Biochemist: The target is phosphopantetheine adenylyltransferase from Acidovorax ebreus: MAHVLAVYPGTFDPITLGHEDLVRRAARLFDRVIVAVAIAHHKKTLFSLDERMEMARQALADCPQVQVESFEGLVTEFTAARGGTAMVRGLRSGTDFDYEFQLAGMNRALVPGVETVFLTPASQYQFISSTLVREIGTLGGDVAQFVSPGVHERLLHKLGRTAAA

The starting antibody Fv is: VH: EVQLVQSGAEVKKPGESLKISCKGSGYNFTYYLIGWVRQMPGKGLEWMGDILPKASFITYSEKFKVQVTISADKSISTAYLQWSSLKASDTAMYYCARHEILVWYSDTEIEDYWGQGTLVTVSS VL: DIVMTQTPLSLSVTPGQPASISCRSSQSLENSYEITNLHWYLQKPGQSPQLLIYKVSNRASGVPDRFSGSGSGTDFTLKISRVEAEDVGVYYCSQSTPFPTTFGQGTKVEIK

Predicted structure:
Amino acid sequence: MAHVLAVYPGTFDPITLGHEDLVRRAARLFDRVIVAVAIAHHKKTLFSLDERMEMARQALADCPQVQVESFEGLVTEFTAARGGTAMVRGLRSGTDFDYEFQLAGMNRALVPGVETVFLTPASQYQFISSTLVREIGTLGGDVAQFVSPGVHERLLHKLGRTAAA
Amino acid sequence: EVQLVQSGAEVKKPGESLKISCKGSGYNFTYYLIGWVRQMPGKGLEWMGDILPKASFITYSEKFKVQVTISADKSISTAYLQWSSLKASDTAMYYCARHEILVWYSDTEIEDYWGQGTLVTVSS
Amino acid sequence: DIVMTQTPLSLSVTPGQPASISCRSSQSLENSYEITNLHWYLQKPGQSPQLLIYKVSNRASGVPDRFSGSGSGTDFTLKISRVEAEDVGVYYCSQSTPFPTTFGQGTKVEIK
Repeated sequence: MAHVLAVYPGTFDPITLGHEDLVRRAARLFDRVIVAVAIAHHKKTLFSLDERMEMARQALADCPQVQVESFEGLVTEFTAARGGTAMVRGLRSGTDFDYEFQLAGMNRALVPGVETVFLTPASQYQFISSTLVREIGTLGGDVAQFVSPGVHERLLHKLGRTAAA
Repeated sequence: EVQLVQSGAEVKKPGESLKISCKGSGYNFTYYLIGWVRQMPGKGLEWMGDILPKASFITYSEKFKVQVTISADKSISTAYLQWSSLKASDTAMYYCARHEILVWYSDTEIEDYWGQGTLVTVSS
Repeated sequence: DIVMTQTPLSLSVTPGQPASISCRSSQSLENSYEITNLHWYLQKPGQSPQLLIYKVSNRASGVPDRFSGSGSGTDFTLKISRVEAEDVGVYYCSQSTPFPTTFGQGTKVEIK
């Protein structure tokens, strides 16, 4: 039996319940899933690489098929180097699909042994993004519904806040 | 050193065909999008379309989709822009440009390279 | 295709003074990876365009720190903190993903 390794790439700044949902859905379809955390040299992040990786490991600790690694450079080459044959992408809207469809074609041309697999989040997570979480949190809003409890605690600490009463 | 060198200026009559070229050197030609940009006299930049040479993956602007053909010859690292029947309104400067490969979460620094331009003049 | 709208279309600036150019896209340029492929180019008189700013806020190699970019979603801004004579030309914003690449109309910057 072939063992299929899938890669789920992202910045994860921070990892959200939407990301976790997609990883758990991918873990039901593939034998192994690498959550590939981008080093993100060209992007200012709220959390350091080590913090983002630790939060992802903690959030998915109950999933033995899941491992967390960092990467830089082309995600398709990272995937191939680990013997992976699938990259998992989340689709939140039809606008995402048009963009992602074009990129999937390019990635297949660059590394033919790696295919793109699209998964949709559960409806309650459809609007969640790390950007939204960071923006709401920075403005003093409640983000507990968008992230796991461990991530929420780290987010409040990073922002200099205490848990709301 | 990355270079994009375009074919020389062209003076043509309406109805004639034309194929202009853009030769890339100093990098792996097949892995980067090559795009074509039109600049009509005194006007701004208009993206005409691009090609990823490795798979002949071509995207056209809707405005240009039926007016030109974009192609590439990987064996000589050259992209082409072609008209089957030129019109006076095709008089313009045409640039080729290399894009970074945007294959998600690339941390590579973006470097952008443009050809010197090919002036195409179409007049009776 | 995504329409990119620049304002103003023309600026006349006294040397040493700041300048600001806005660029608006017809739809959000954010993707699920939180990468925004919004770029700024300068075309100096008689030259090919050159990249100034990539991915919203990153200066290309050799670009002075008086140039900065910002924005998110559909609204983006290029700022020049102190305009110099060599900054004369036409500035274009551009998006490169989703395909195809589209440009704004251009903003001509002149010295008064």

Structural biologist: All structures and outcomes here are predicted rather than measured, so real binding may differ.

Biochemist: Numbering each chain sequentially, with H: for heavy, L: for light and no prefix for the target, what do H:Y105->Q, L:S32->R and L:T97->S do?

Structural biologist: Their predicted effect is negative. Originally, H:Y105 rests against P9, G10 and F71, L:S32 hydrogen-bonds to E100, and L:T97 touches Y99. The variant cannot be placed reliably, so the cause is unclear.

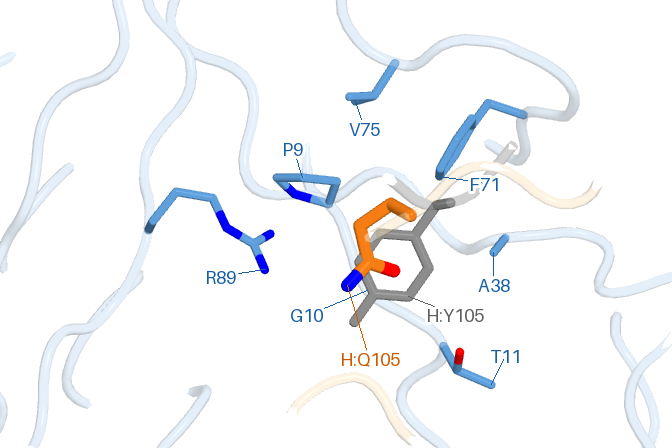
H:Y105->Q near P9, G10 and F71, with the old side chain gray, the new orange and target residues blue. In every panel, a dashed line is a polar contact in that particular model; the text goes by what most predictions agree on, which may be fewer bonds.

Biochemist: What about H:V103->T with L:T97->S?

Structural biologist: The predicted effect is neutral. The more polar threonine gives up valine's packing against L74, M106, N107 and L110, and serine only grazes Y99. H:W104 gains contact with E100, but why the losses cost so little is unclear.

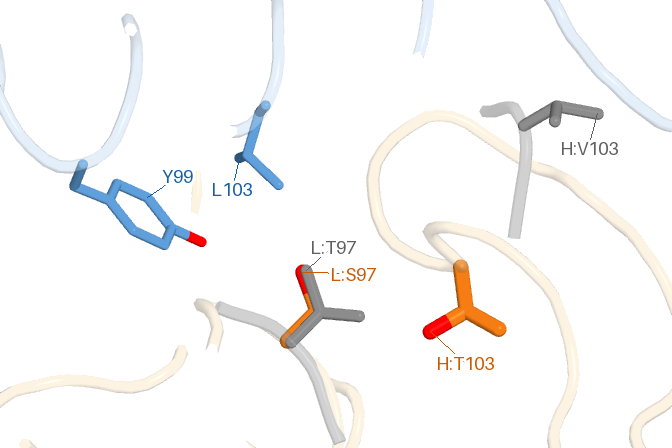
H:V103->T and L:T97->S near Y99 and L103, with the old binder overlaid on the new pose.

Biochemist: And H:V103->T, H:Y105->K and L:T97->S together?

Structural biologist: They are predicted to destabilize the complex, and no dependable pose emerges. Only the lysine distinguishes this from the previous variant, suggesting that here it substitutes poorly for the ring beside P9 and F71.

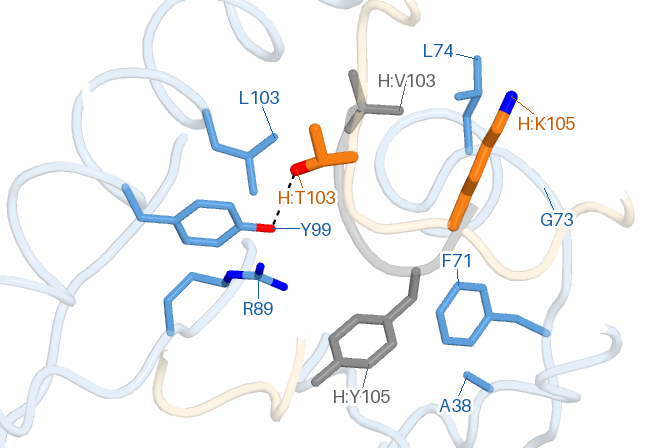
H:Y105->K and H:V103->T near F71, L74 and R89.

Biochemist: How do H:Y105->I, L:N58->E and L:T97->L fare?

Structural biologist: Predicted stability is about the same. H:I105 loses tyrosine's packing, and L:E58 loses the hydrogen bond to H42's backbone. Leucine trades Y99 for hydrophobic L103, which may compensate.

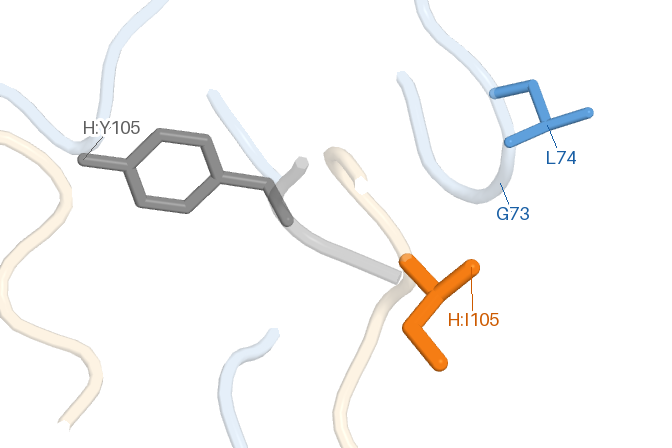
H:Y105->I near G73 and L74, with the old binder overlaid on the new pose.

Biochemist: What happens with H:Y105->L and L:P98->Y?

Structural biologist: The prediction hardly moves. Leucine only brushes F71, G73 and V75, while L:Y98 keeps proline's contact with Y99. A new hydrogen bond from L:E30 to T131 may help offset the missing ring.

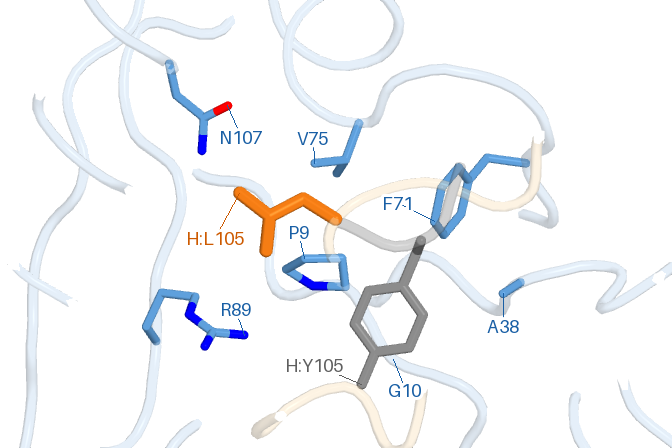
H:Y105->L near P9, F71 and V75.

Biochemist: And H:Y105->E, L:Y54->Q and L:T97->A?

Structural biologist: Their predicted effect is also neutral. Glutamate scarcely reaches F71, glutamine loses tyrosine's hydrogen bond and packing with H42, and alanine still meets Y99. Neither tyrosine seems indispensable. The starting design remains the current lead.

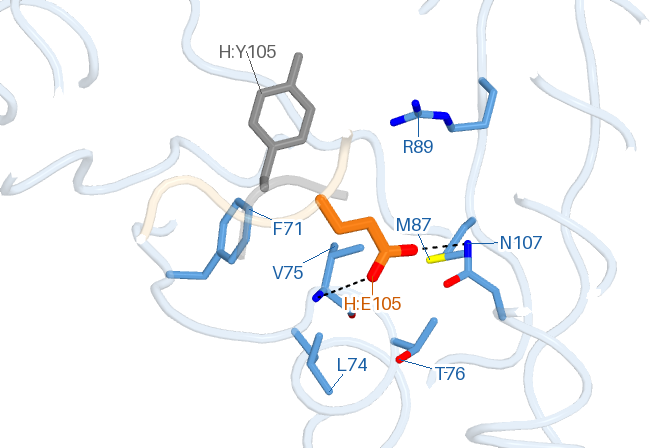
H:Y105->E near F71, V75 and R89.

Biochemist: What does H:Y31->R do alone?

Structural biologist: It is predicted to stabilize the complex. Tyrosine lies against L110, whereas arginine forms a salt bridge from this first heavy-chain binding loop to E77 on a target helix. Pairing opposite charges probably outweighs the lost packing. This variant becomes the current lead.

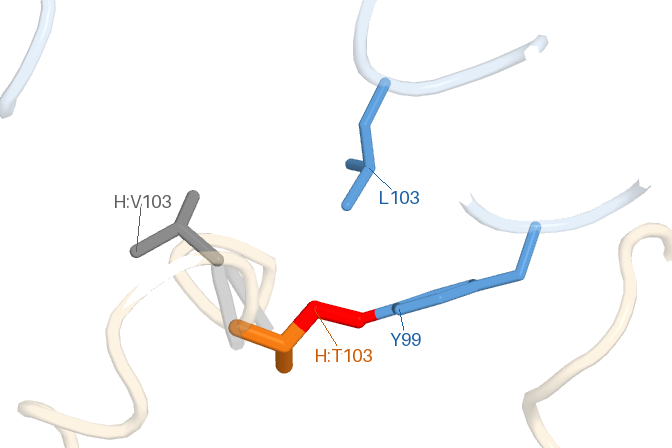
H:V103->T near Y99 and L103, with the old binder overlaid on the new pose.

Biochemist: Before that change in the order of variants come H:V103->T, L:I35->E and L:T97->S. How do they compare with the starting design?

Structural biologist: The predicted effect is neutral, so they are not kept. L:E35 forms a salt bridge with K43 where isoleucine has no lasting contact, and serine still meets Y99. Threonine loses valine's packing, possibly cancelling the gain. Only H:Y31->R carries forward.

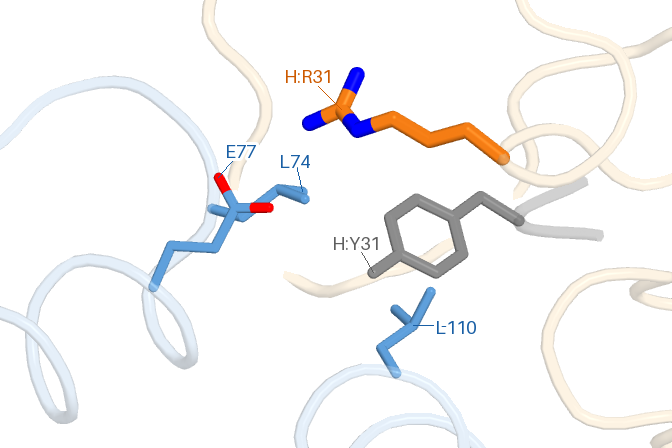
H:Y31->R near L74, E77 and L110.

Biochemist: On that lead, what about H:A55->V, L:E34->R and L:I35->V?

Structural biologist: The predicted effect is strongly negative. In the lead, H:A55 touches A109, L:I35 grazes K43, and L:E34 pairs with R134 while hydrogen-bonding to the backbone of S130 and T131. Reversing that charge could repel R134 and break the network. With three changes and no trustworthy pose, that remains an inference.

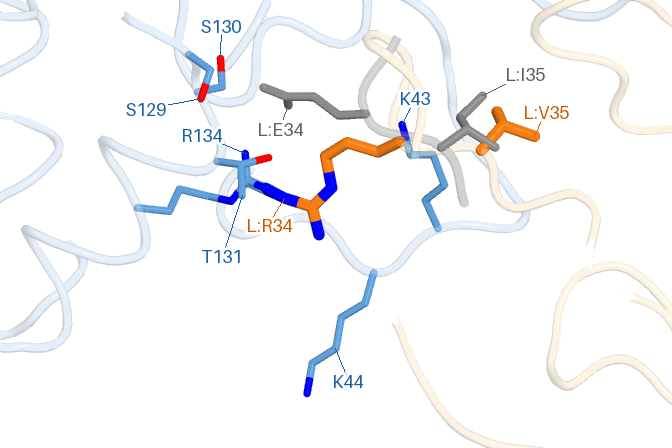
L:E34->R and L:I35->V near K43, S130, T131 and R134.

Biochemist: How about H:L33->I with H:E109->G?

Structural biologist: Predicted stability is essentially unchanged. Isoleucine, similarly hydrophobic, meets M106 as leucine does. Glycine replaces glutamate's packing against H42 with a hydrogen bond from its own backbone, so that side chain appears dispensable.

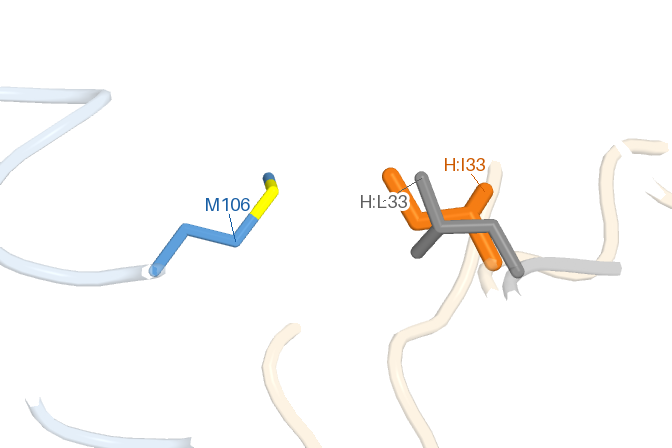
H:L33->I beside M106.

Biochemist: And H:W104->F with L:T97->M?

Structural biologist: The pair is predicted to be neutral. Tryptophan contacts V75 and L103, while the smaller phenylalanine settles against P9, G10, F71 and V75. Methionine keeps Y99 and adds L103, but L:E30 loses its hydrogen bond to T131. The current lead stays.

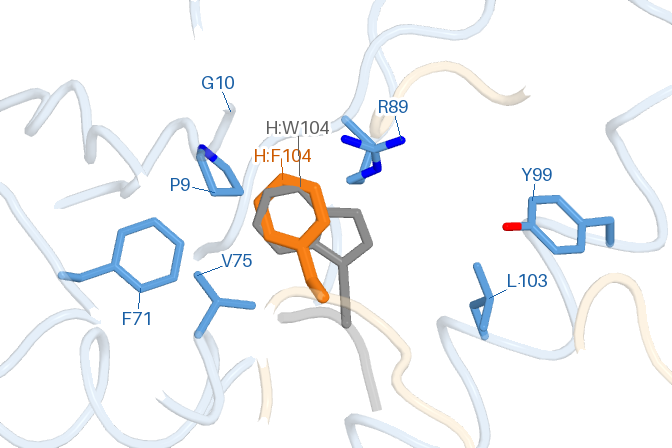
H:W104->F near P9, F71, V75 and L103.

Biochemist: What comes of H:L102->P and L:N31->D?

Structural biologist: The predicted effect is positive, and both join the current lead. Proline sits against L103 and M106, which leucine only skims, and may also stiffen the third heavy-chain loop. Aspartate keeps asparagine's hydrogen bond to Y99, though not its packing. Neither change can be credited alone.

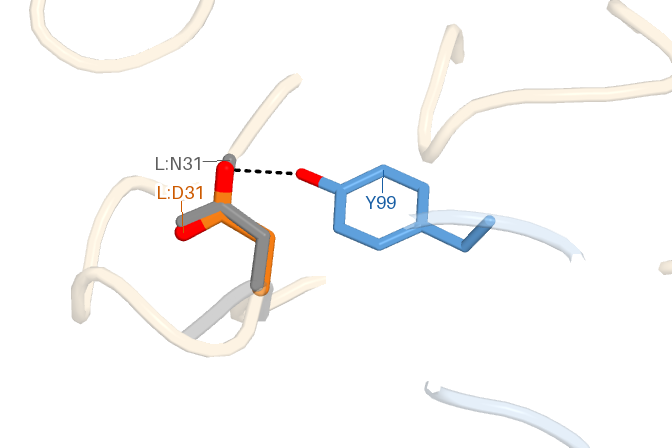
L:N31->D beside Y99.

Biochemist: What about H:R31->Y, H:D112->E and L:D31->N?

Structural biologist: This variant is predicted to destabilize the complex and is dropped. H:Y31 exchanges the E77 salt bridge for contact with L110, and L:N31 loses the Y99 hydrogen bond. Neither acid at H:112 holds the target steadily. The lost bridge plausibly contributes, given the result for H:Y31->R alone.

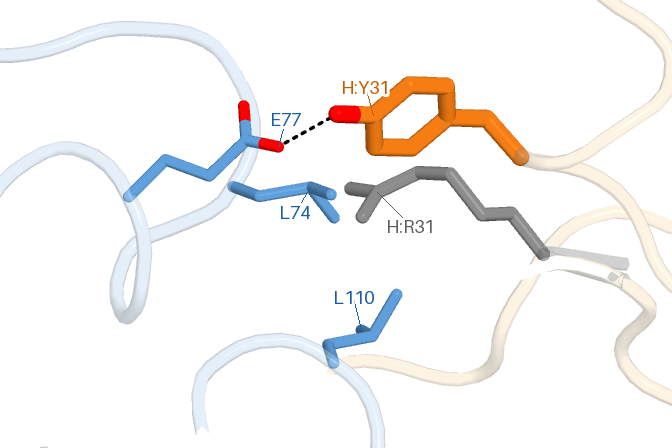
H:R31->Y near L74, E77 and L110.

Biochemist: And H:W104->F, H:Y105->R and L:I35->E?

Structural biologist: Together they are predicted to stabilize the complex, and all are kept. Where tryptophan touches L103, H:F104 takes over tyrosine's place against P9, G10, F71 and V75, including the backbone hydrogen bond with V75. H:R105 lies along L74. H:S106 gains hydrogen bonds to the target backbone as H:D107 loses them. L:E35, replacing an unengaged isoleucine, bonds to H42 and pairs with K43. Both H:W104->F and L:I35->E also appear in neutral variants, so the benefit may depend on context.

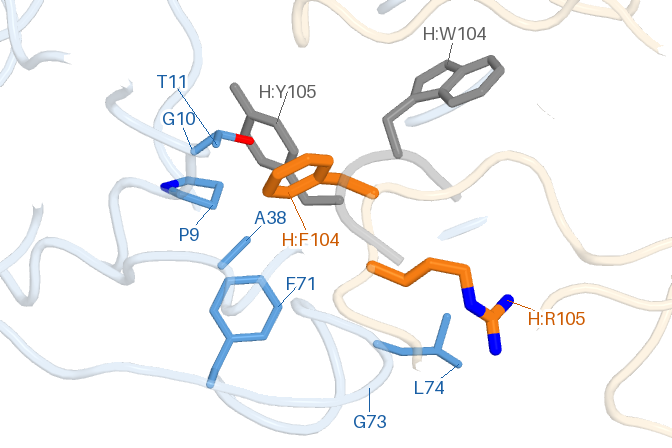
H:W104->F and H:Y105->R near P9, G10, F71 and L74.

Biochemist: Which design is best overall, and what does this target want?

Structural biologist: That last variant is predicted to be far better than the start, with moderate confidence in its interface. It carries H:Y31->R, H:L102->P, H:W104->F, H:Y105->R, L:N31->D and L:I35->E: VH: EVQLVQSGAEVKKPGESLKISCKGSGYNFTRYLIGWVRQMPGKGLEWMGDILPKASFITYSEKFKVQVTISADKSISTAYLQWSSLKASDTAMYYCARHEIPVFRSDTEIEDYWGQGTLVTVSS VL: DIVMTQTPLSLSVTPGQPASISCRSSQSLEDSYEETNLHWYLQKPGQSPQLLIYKVSNRASGVPDRFSGSGSGTDFTLKISRVEAEDVGVYYCSQSTPFPTTFGQGTKVEIK

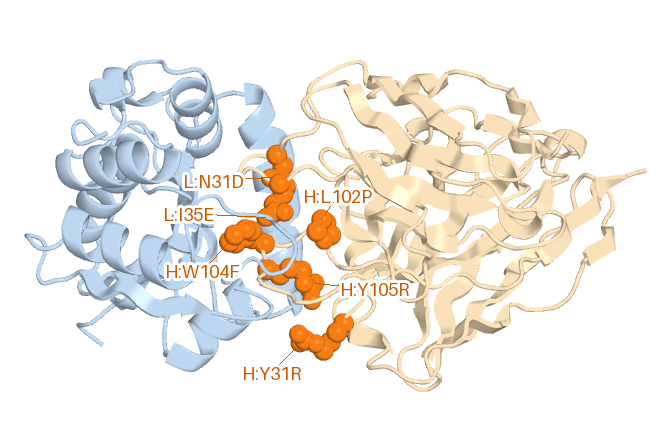
The final complex, with the target pale blue, the binder pale orange and changed side chains as orange spheres.

Structural biologist: The predictions favor hydrophobic packing flanked by complementary charges. An aromatic ring at H:104 meets P9, G10, F71 and V75, while H:L33, H:F57 and H:P102 cover the helix around M106. Arginine at H:31, facing E77, has the clearest individual support. Acidic residues suit L:34 near S130 and T131 and L:35 near K43, and a hydrogen-bonding side chain at L:31 suits Y99.

They argue against losing the E77 bridge and, less directly, against a positive charge at L:34. H:105 tolerates several side chains, but context seems to matter: lysine fares poorly in a variant retaining H:W104, whereas arginine is accommodated alongside H:F104.